# Nanobody substitutions against a PadR domain

The nanobody covers a patch of β-strands on its target, where aromatic rings sit beside alanine and proline, with loops and helices forming the rim. The target is a PadR N-terminal domain-containing transcription regulator from Lactobacillaceae.

Target sequence: MKQAPLLKGALEGCVLAIISEQDFYGYQLIQQLHQSDLKSINGGTLYPLLAKLEKNGALTSYIAPSPDGPDRKYFHLTPTGFEQLTDFKKHWFDFSKQTTEILRRFTK

Starting nanobody: QLQLVESGGGLVQAGGSMRLSCAASGTTIAPFMGWHRQAPGKQRELVAKIYADITDYDDSVKGRFTISRDNTKNTVYLQMNSLKVEDTAVYYCAAAYTYKSDFEYWGQGTQVTVSS

Predicted complex (target, then binder):
Amino acid sequence: MKQAPLLKGALEGCVLAIISEQDFYGYQLIQQLHQSDLKSINGGTLYPLLAKLEKNGALTSYIAPSPDGPDRKYFHLTPTGFEQLTDFKKHWFDFSKQTTEILRRFTK
Amino acid sequence: QLQLVESGGGLVQAGGSMRLSCAASGTTIAPFMGWHRQAPGKQRELVAKIYADITDYDDSVKGRFTISRDNTKNTVYLQMNSLKVEDTAVYYCAAAYTYKSDFEYWGQGTQVTVSS
């Protein structure tokens, strides 16, 4: 995870955003994160996060066949998870804008 | 409790197109969604189903019908192209929470009539 302290708080929101477009199983989620250049994220980081999100009601899971044959555990975004994602998007965009303004004004 | 409401049915000439929508409401989202149809005097039959990015179709509609969903609106769609008189039926939206279980929740149905 590049810039681990900065990304640690945002990874949960990123995972919710990815799953909001489509149900994915864990390996597919890792591939999606890597395609967005979060290449240091692996199962050791991702699977505990998915378990937390499911326990807190943001995700549900189910077992079904995958395109490559084996049954997999897919994750599905709940209404609670969609609310969390919406809140994360708003606060992150605001925080990012505010931080960028300060950095541009005071650290040229 | 999950509720399903179909819309978009009606009368269409053979060769035409029609899009059905199914809005799901309630406090839970069902991961397995599908469309069934029932022609007069016939048993209800599966037309299409979807979960994740995986779709499955009855052979009679492959290449003509497309199922899709928008998870942000909790809505599933059936795009029906190259319609035939044989496609005339009541179309039902259905939902389930487990793979290979019978569908658990059903809409009231919407009539599709294809005239020659």

Every structure and binding outcome here is computed, and none has been measured. Numbering runs sequentially along each chain and follows no antibody scheme.

In the starting model, the binder's CDR1 (I29, P31, F32) lies across target Y62, A64, H76 and P79. CDR2 (Y51 to I54) meets target Q22, D23, Y74 and the stretch from A64 to P67, while CDR3 rests Y99 on target A64 and P65. Each candidate is compared with the baseline, the best design so far.

## 1. Y51->S and Y97->G

This pair comes out far behind in the prediction. Binder Y51 lies against target A64 and Y74 and hydrogen-bonds to the P65 backbone, whereas Y97 in CDR3 has no steady target contact. The candidate cannot be placed reliably. Losing the ring at 51 is the likelier cause, but glycine could also loosen CDR3.

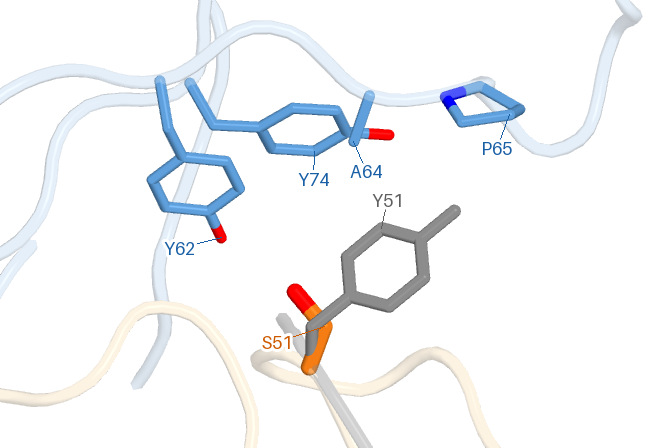
Y51->S overlaid on the earlier pose near target Y62, A64, P65 and Y74, with the old side chain gray, the new one orange and target residues blue. Only one of the repeated predictions is pictured each time, with dashes for its possible hydrogen bonds; a bond that most other predictions lack is treated as absent in the text.

## 2. D53->L

D53->L is predicted to impair binding. The CDR2 aspartate sits against Q22 in a target loop, and the leucine's contacts are uncertain. A larger, greasy side chain may be a poor neighbour for that polar amide.

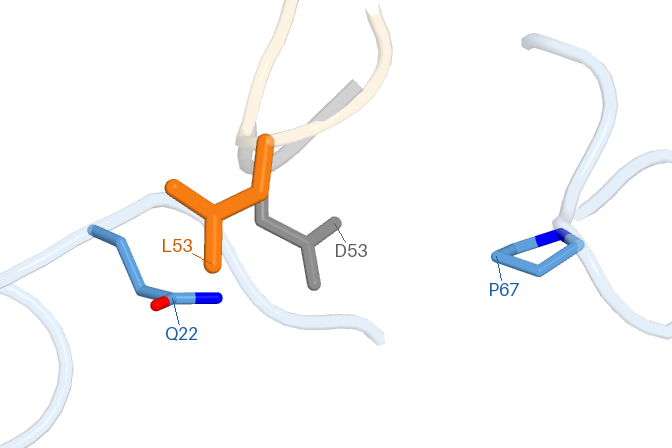
D53->L beside target Q22 and P67.

## 3. Y51->V

With Y51->V alone, the nanobody is predicted to bind far worse. No dependable pose emerges, but valine is presumably too short to span target A64 and Y74 as tyrosine does. A change at this one position is enough for a large predicted loss.

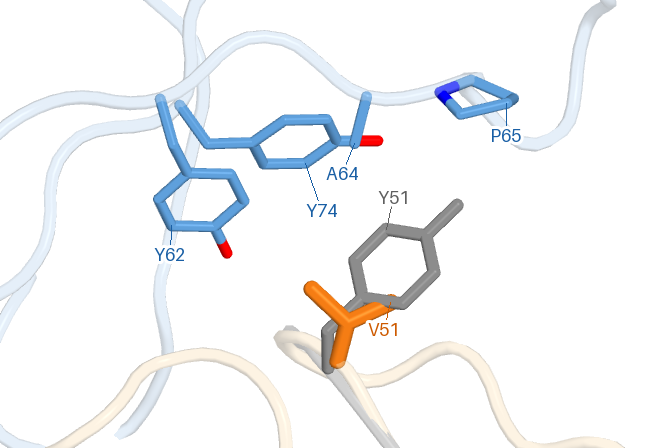
Y51->V on the earlier pose, with target Y62, A64, P65 and Y74.

## 4. Y51->V and I54->N

The predicted effect of Y51->V with I54->N is strongly negative. Besides removing the ring, this puts a polar amide where binder I54 leans on target loop residues S66 and P67. The new contacts are unresolved, and since valine is already so costly, the asparagine's share is unknown.

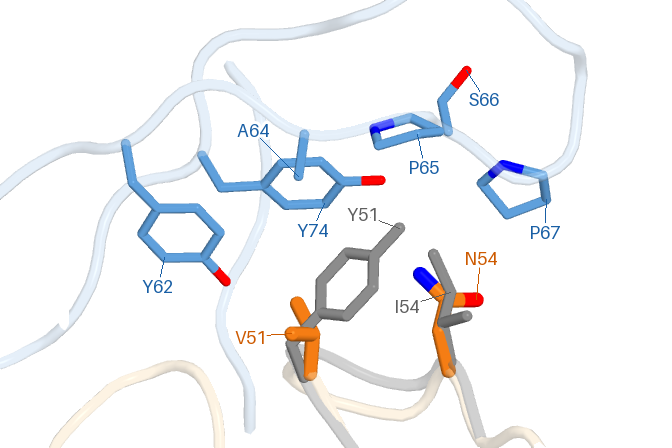
Y51->V and I54->N on the earlier pose, near target A64, S66, P67 and Y74.

## 5. Y51->I

Y51->I falls far behind the baseline in the prediction, without a trustworthy pose. Isoleucine is one carbon larger than valine, but is likewise branched near the backbone and lacks a flat face. Hydrophobicity alone seems insufficient against target A64 and Y74.

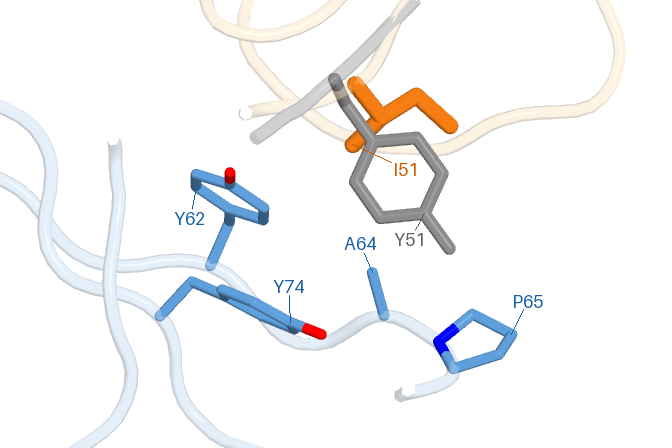
Y51->I on the earlier pose, among target Y62, A64, P65 and Y74.

## 6. T27->I and Y51->F

Together these substitutions are predicted to impair binding severely. Binder T27 in CDR1 only grazes target P79. Phenylalanine keeps the ring at 51 but lacks the hydroxyl for bonding to the target P65 backbone. With no reliable model of the complex, the loss cannot be assigned to either substitution.

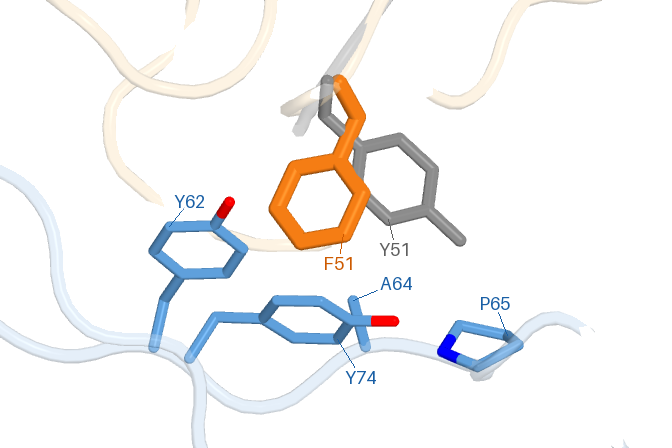
Y51->F on the earlier pose, facing target Y62, A64, P65 and Y74.

## 7. I54->H

The I54->H candidate is predicted to bind worse. Isoleucine touches target S66 and P67, while the histidine cannot be located with confidence. Its polar ring may suit the proline's nonpolar surface less well.

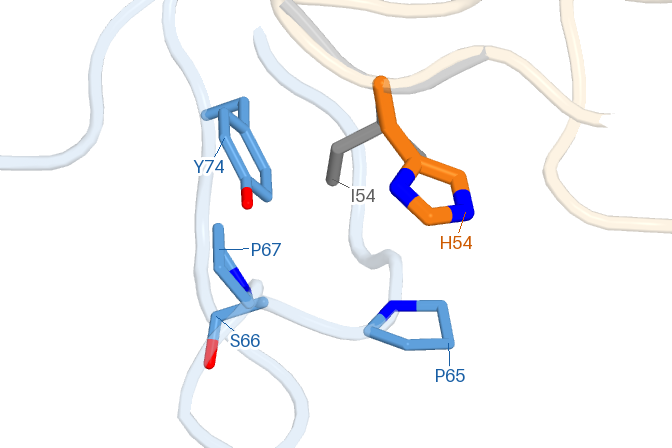
I54->H on the earlier pose, beside target P65, S66, P67 and Y74.

## 8. P31->T

P31->T has a large negative predicted effect. Binder P31 rests on the ring of target Y62, and the threonine version finds no convincing placement. Proline packs well against aromatics and restricts the backbone, so both the contact and the shape of CDR1 may suffer.

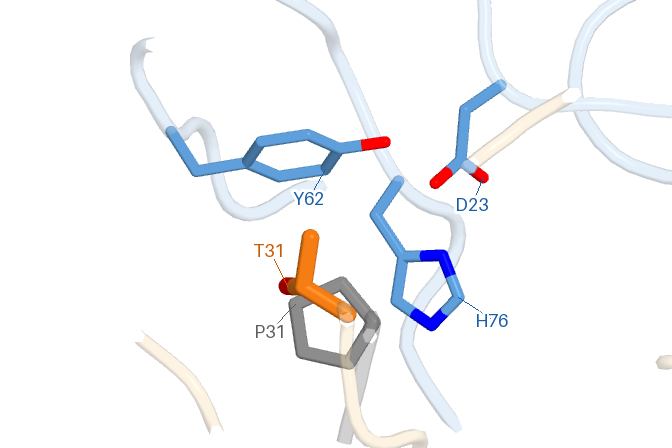
P31->T on the earlier pose, near target D23, Y62 and H76.

## 9. Y51->L

The prediction puts Y51->L far behind, and leaves its pose unsettled. Leucine branches farther out than valine or isoleucine, so branching near the backbone cannot be the whole explanation. The surface at target A64 and Y74 appears to prefer an aromatic ring.

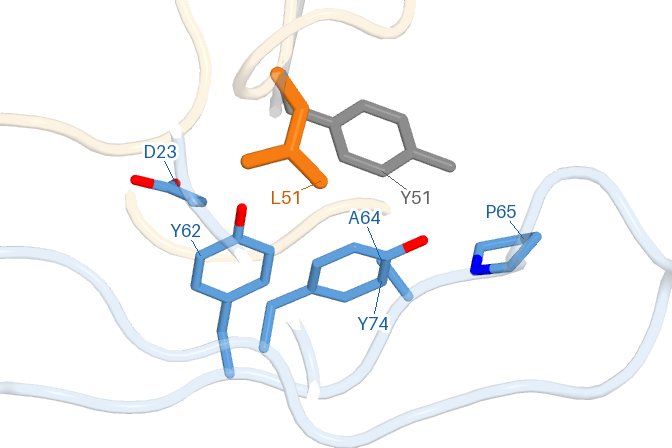
Y51->L on the earlier pose, with target D23, Y62, A64, P65 and Y74.

## 10. P31->V

P31->V is predicted to bind much worse. Its contacts cannot be read reliably, but nonpolar valine fails much as threonine does, suggesting that proline's rigidity or its fit against target Y62 is what matters. The starting design remains the baseline.

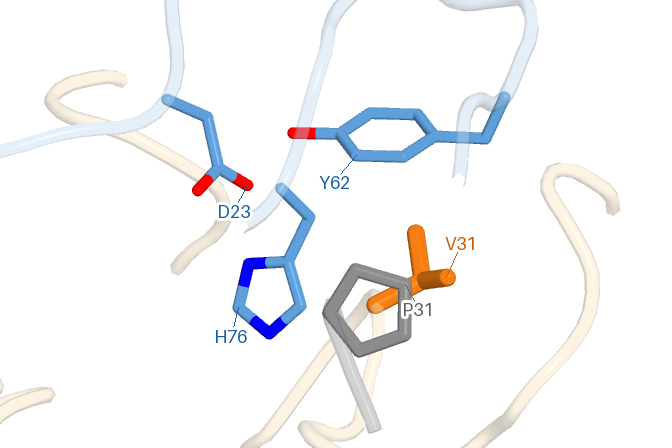
P31->V on the earlier pose, next to target D23, Y62 and H76.

## 11. D53->G

D53->G comes out ahead in the prediction and joins the baseline. Glycine only brushes target Q22, where aspartate packed, but neighbouring binder A52 gains a backbone hydrogen bond to Q22. Meanwhile, binder I29 loses target P79 and binder I54 loses target S66. Glycine's small size and flexibility may let CDR2 settle against the polar rim, which would also fit leucine's poor result.

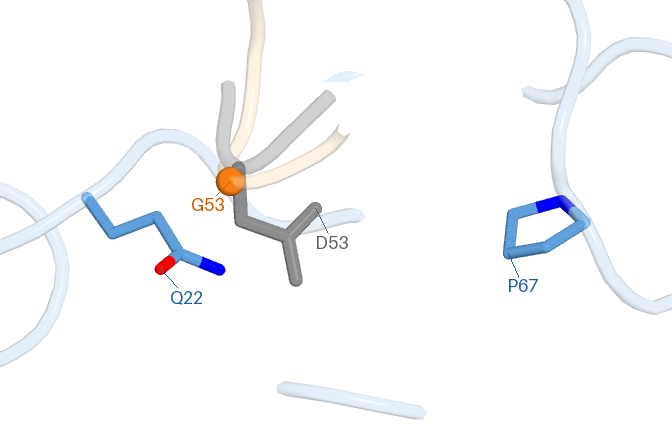
D53->G with target Q22 and P67.

## 12. I29->Y

I29->Y is predicted to improve binding and is carried forward with G53. The CDR1 isoleucine packed against target H76 and made a backbone hydrogen bond to it. Tyrosine gives up that bond but keeps the packing, reaches target Y62 and hydrogen-bonds to target D23, as the binder's framework residue N71 now also does.

The longer reach and new polar contacts apparently outweigh losses elsewhere: binder P31 leaves target H76, binder Y99 leaves target A64, and binder A52 loses its bond to target Q22.

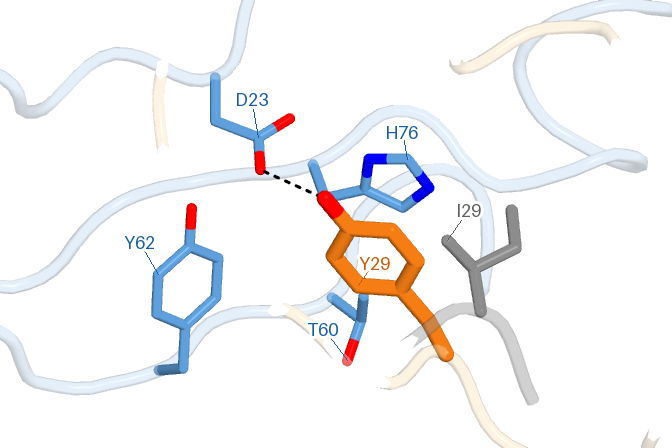
I29->Y near target D23, T60, Y62 and H76, with the old binder laid onto the new pose.

## 13. Y29->L and Y51->F

The predicted effect of Y29->L with Y51->F is positive, and both enter the baseline. Binder L29 drops the tyrosine's packing on target Y62 and H76 and its bond to D23, but restores the backbone hydrogen bond to H76. Binder N71 also lets go of D23. Nearby, binder T28 now lies against target helix residues P79 and F82, and binder P31 regains target H76.

Binder F51 keeps target A64 and Y74 and adds Y62, while losing both the packing and the hydrogen bond at P65. The hydroxyl is therefore dispensable in this setting. CDR1 may be better seated, though neither substitution can take the credit alone. Candidate 6 also carried F51, so the surrounding sequence evidently matters.

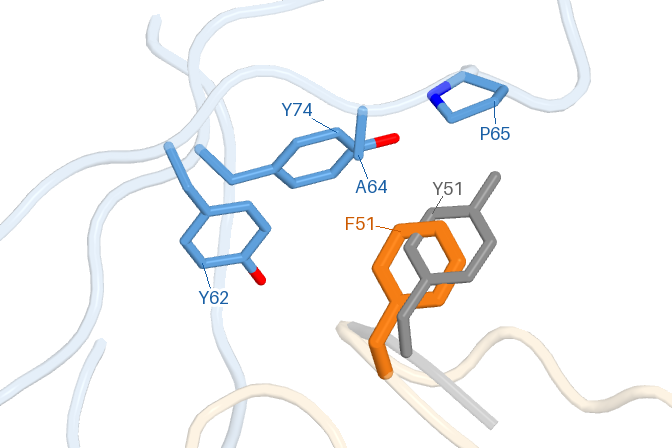
Y51->F among target Y62, A64, P65 and Y74.

## 14. T98->E

T98->E leaves predicted binding about the same, so the baseline keeps threonine. Neither side chain holds a steady contact with the target from this CDR3 position, which probably explains why the added charge matters little.

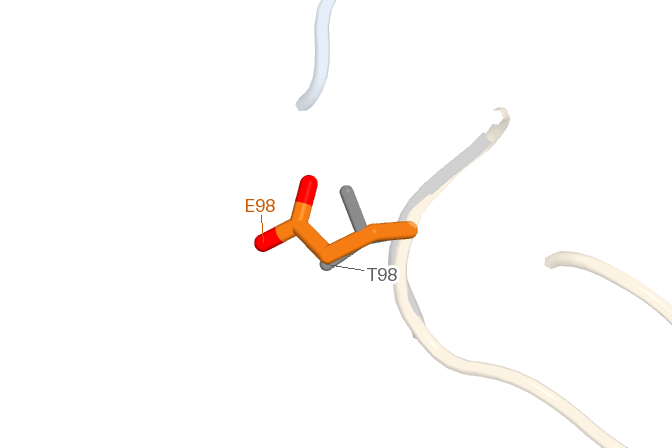
T98->E, with no target residue close enough to be drawn.

## 15. F51->V and Y97->L

This combination is predicted to bind far worse and yields no credible pose. Valine removes the ring that meets target Y62, A64 and Y74, while binder Y97 had no lasting contact. Candidate 3 makes valine the main suspect, although an indirect effect on CDR3 remains possible.

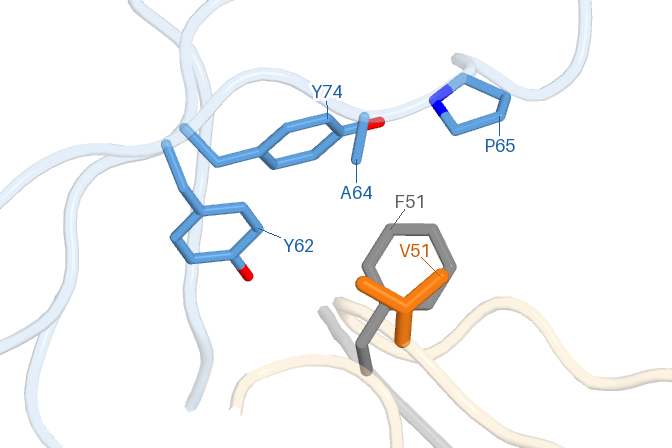
F51->V beside target Y62, A64, P65 and Y74.

## 16. P31->T and G53->H

P31->T with G53->H comes out far behind in the prediction. In the baseline, binder P31 touches target Y62 and H76, and binder G53 skims target Q22. Where the replacements sit is unclear. Threonine was damaging alone in candidate 8, and histidine may crowd the rim, but its effect is not isolated.

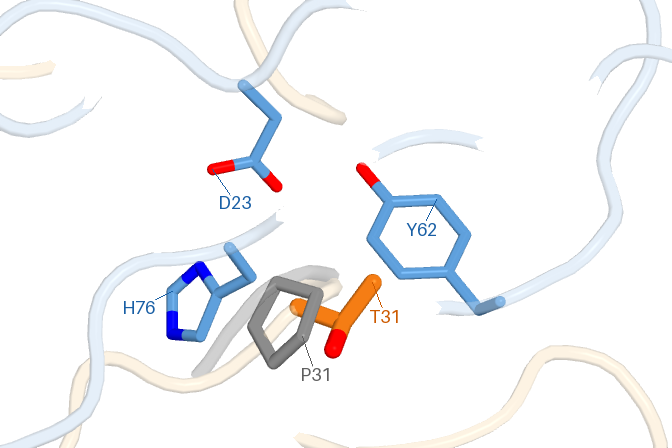
P31->T on the earlier pose, with target D23, Y62 and H76.

## What this target wants from a binder

The best design overall is candidate 13. It carries I29->L, Y51->F and D53->G relative to the start and is predicted to bind far better, with a confidently modelled interface.

Final nanobody: QLQLVESGGGLVQAGGSMRLSCAASGTTLAPFMGWHRQAPGKQRELVAKIFAGITDYDDSVKGRFTISRDNTKNTVYLQMNSLKVEDTAVYYCAAAYTYKSDFEYWGQGTQVTVSS

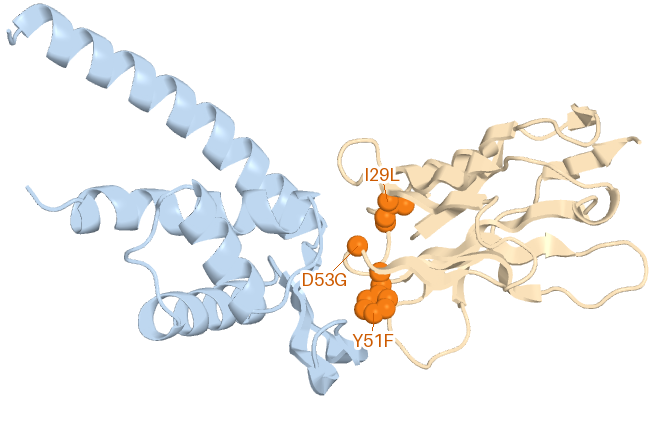
The whole final complex, with the target pale blue, the binder pale orange and side chains that differ from the start as orange spheres.

The predictions favor rings over the target's strands. Binder position 51 does best with an aromatic side chain against target A64 and Y74, and position 31 with proline against target Y62 and H76. Binder F32 and Y99 extend this cover over target Y62, A64 and P65, although neither was varied.

At the rim, the predictions favor glycine at binder position 53, beside an A52 whose backbone bonds to target Q22 in the final model, and nonpolar isoleucine at 54 against target P67. Position 29 is more permissive: tyrosine improves on isoleucine, and leucine paired with F51 ranks higher still, with a backbone bond to target H76 and neighbouring binder T28 on the target helix.

The choices to avoid, according to these predictions, are aliphatic side chains at binder position 51, threonine or valine at 31, hydrophobic bulk at 53 and histidine at 54.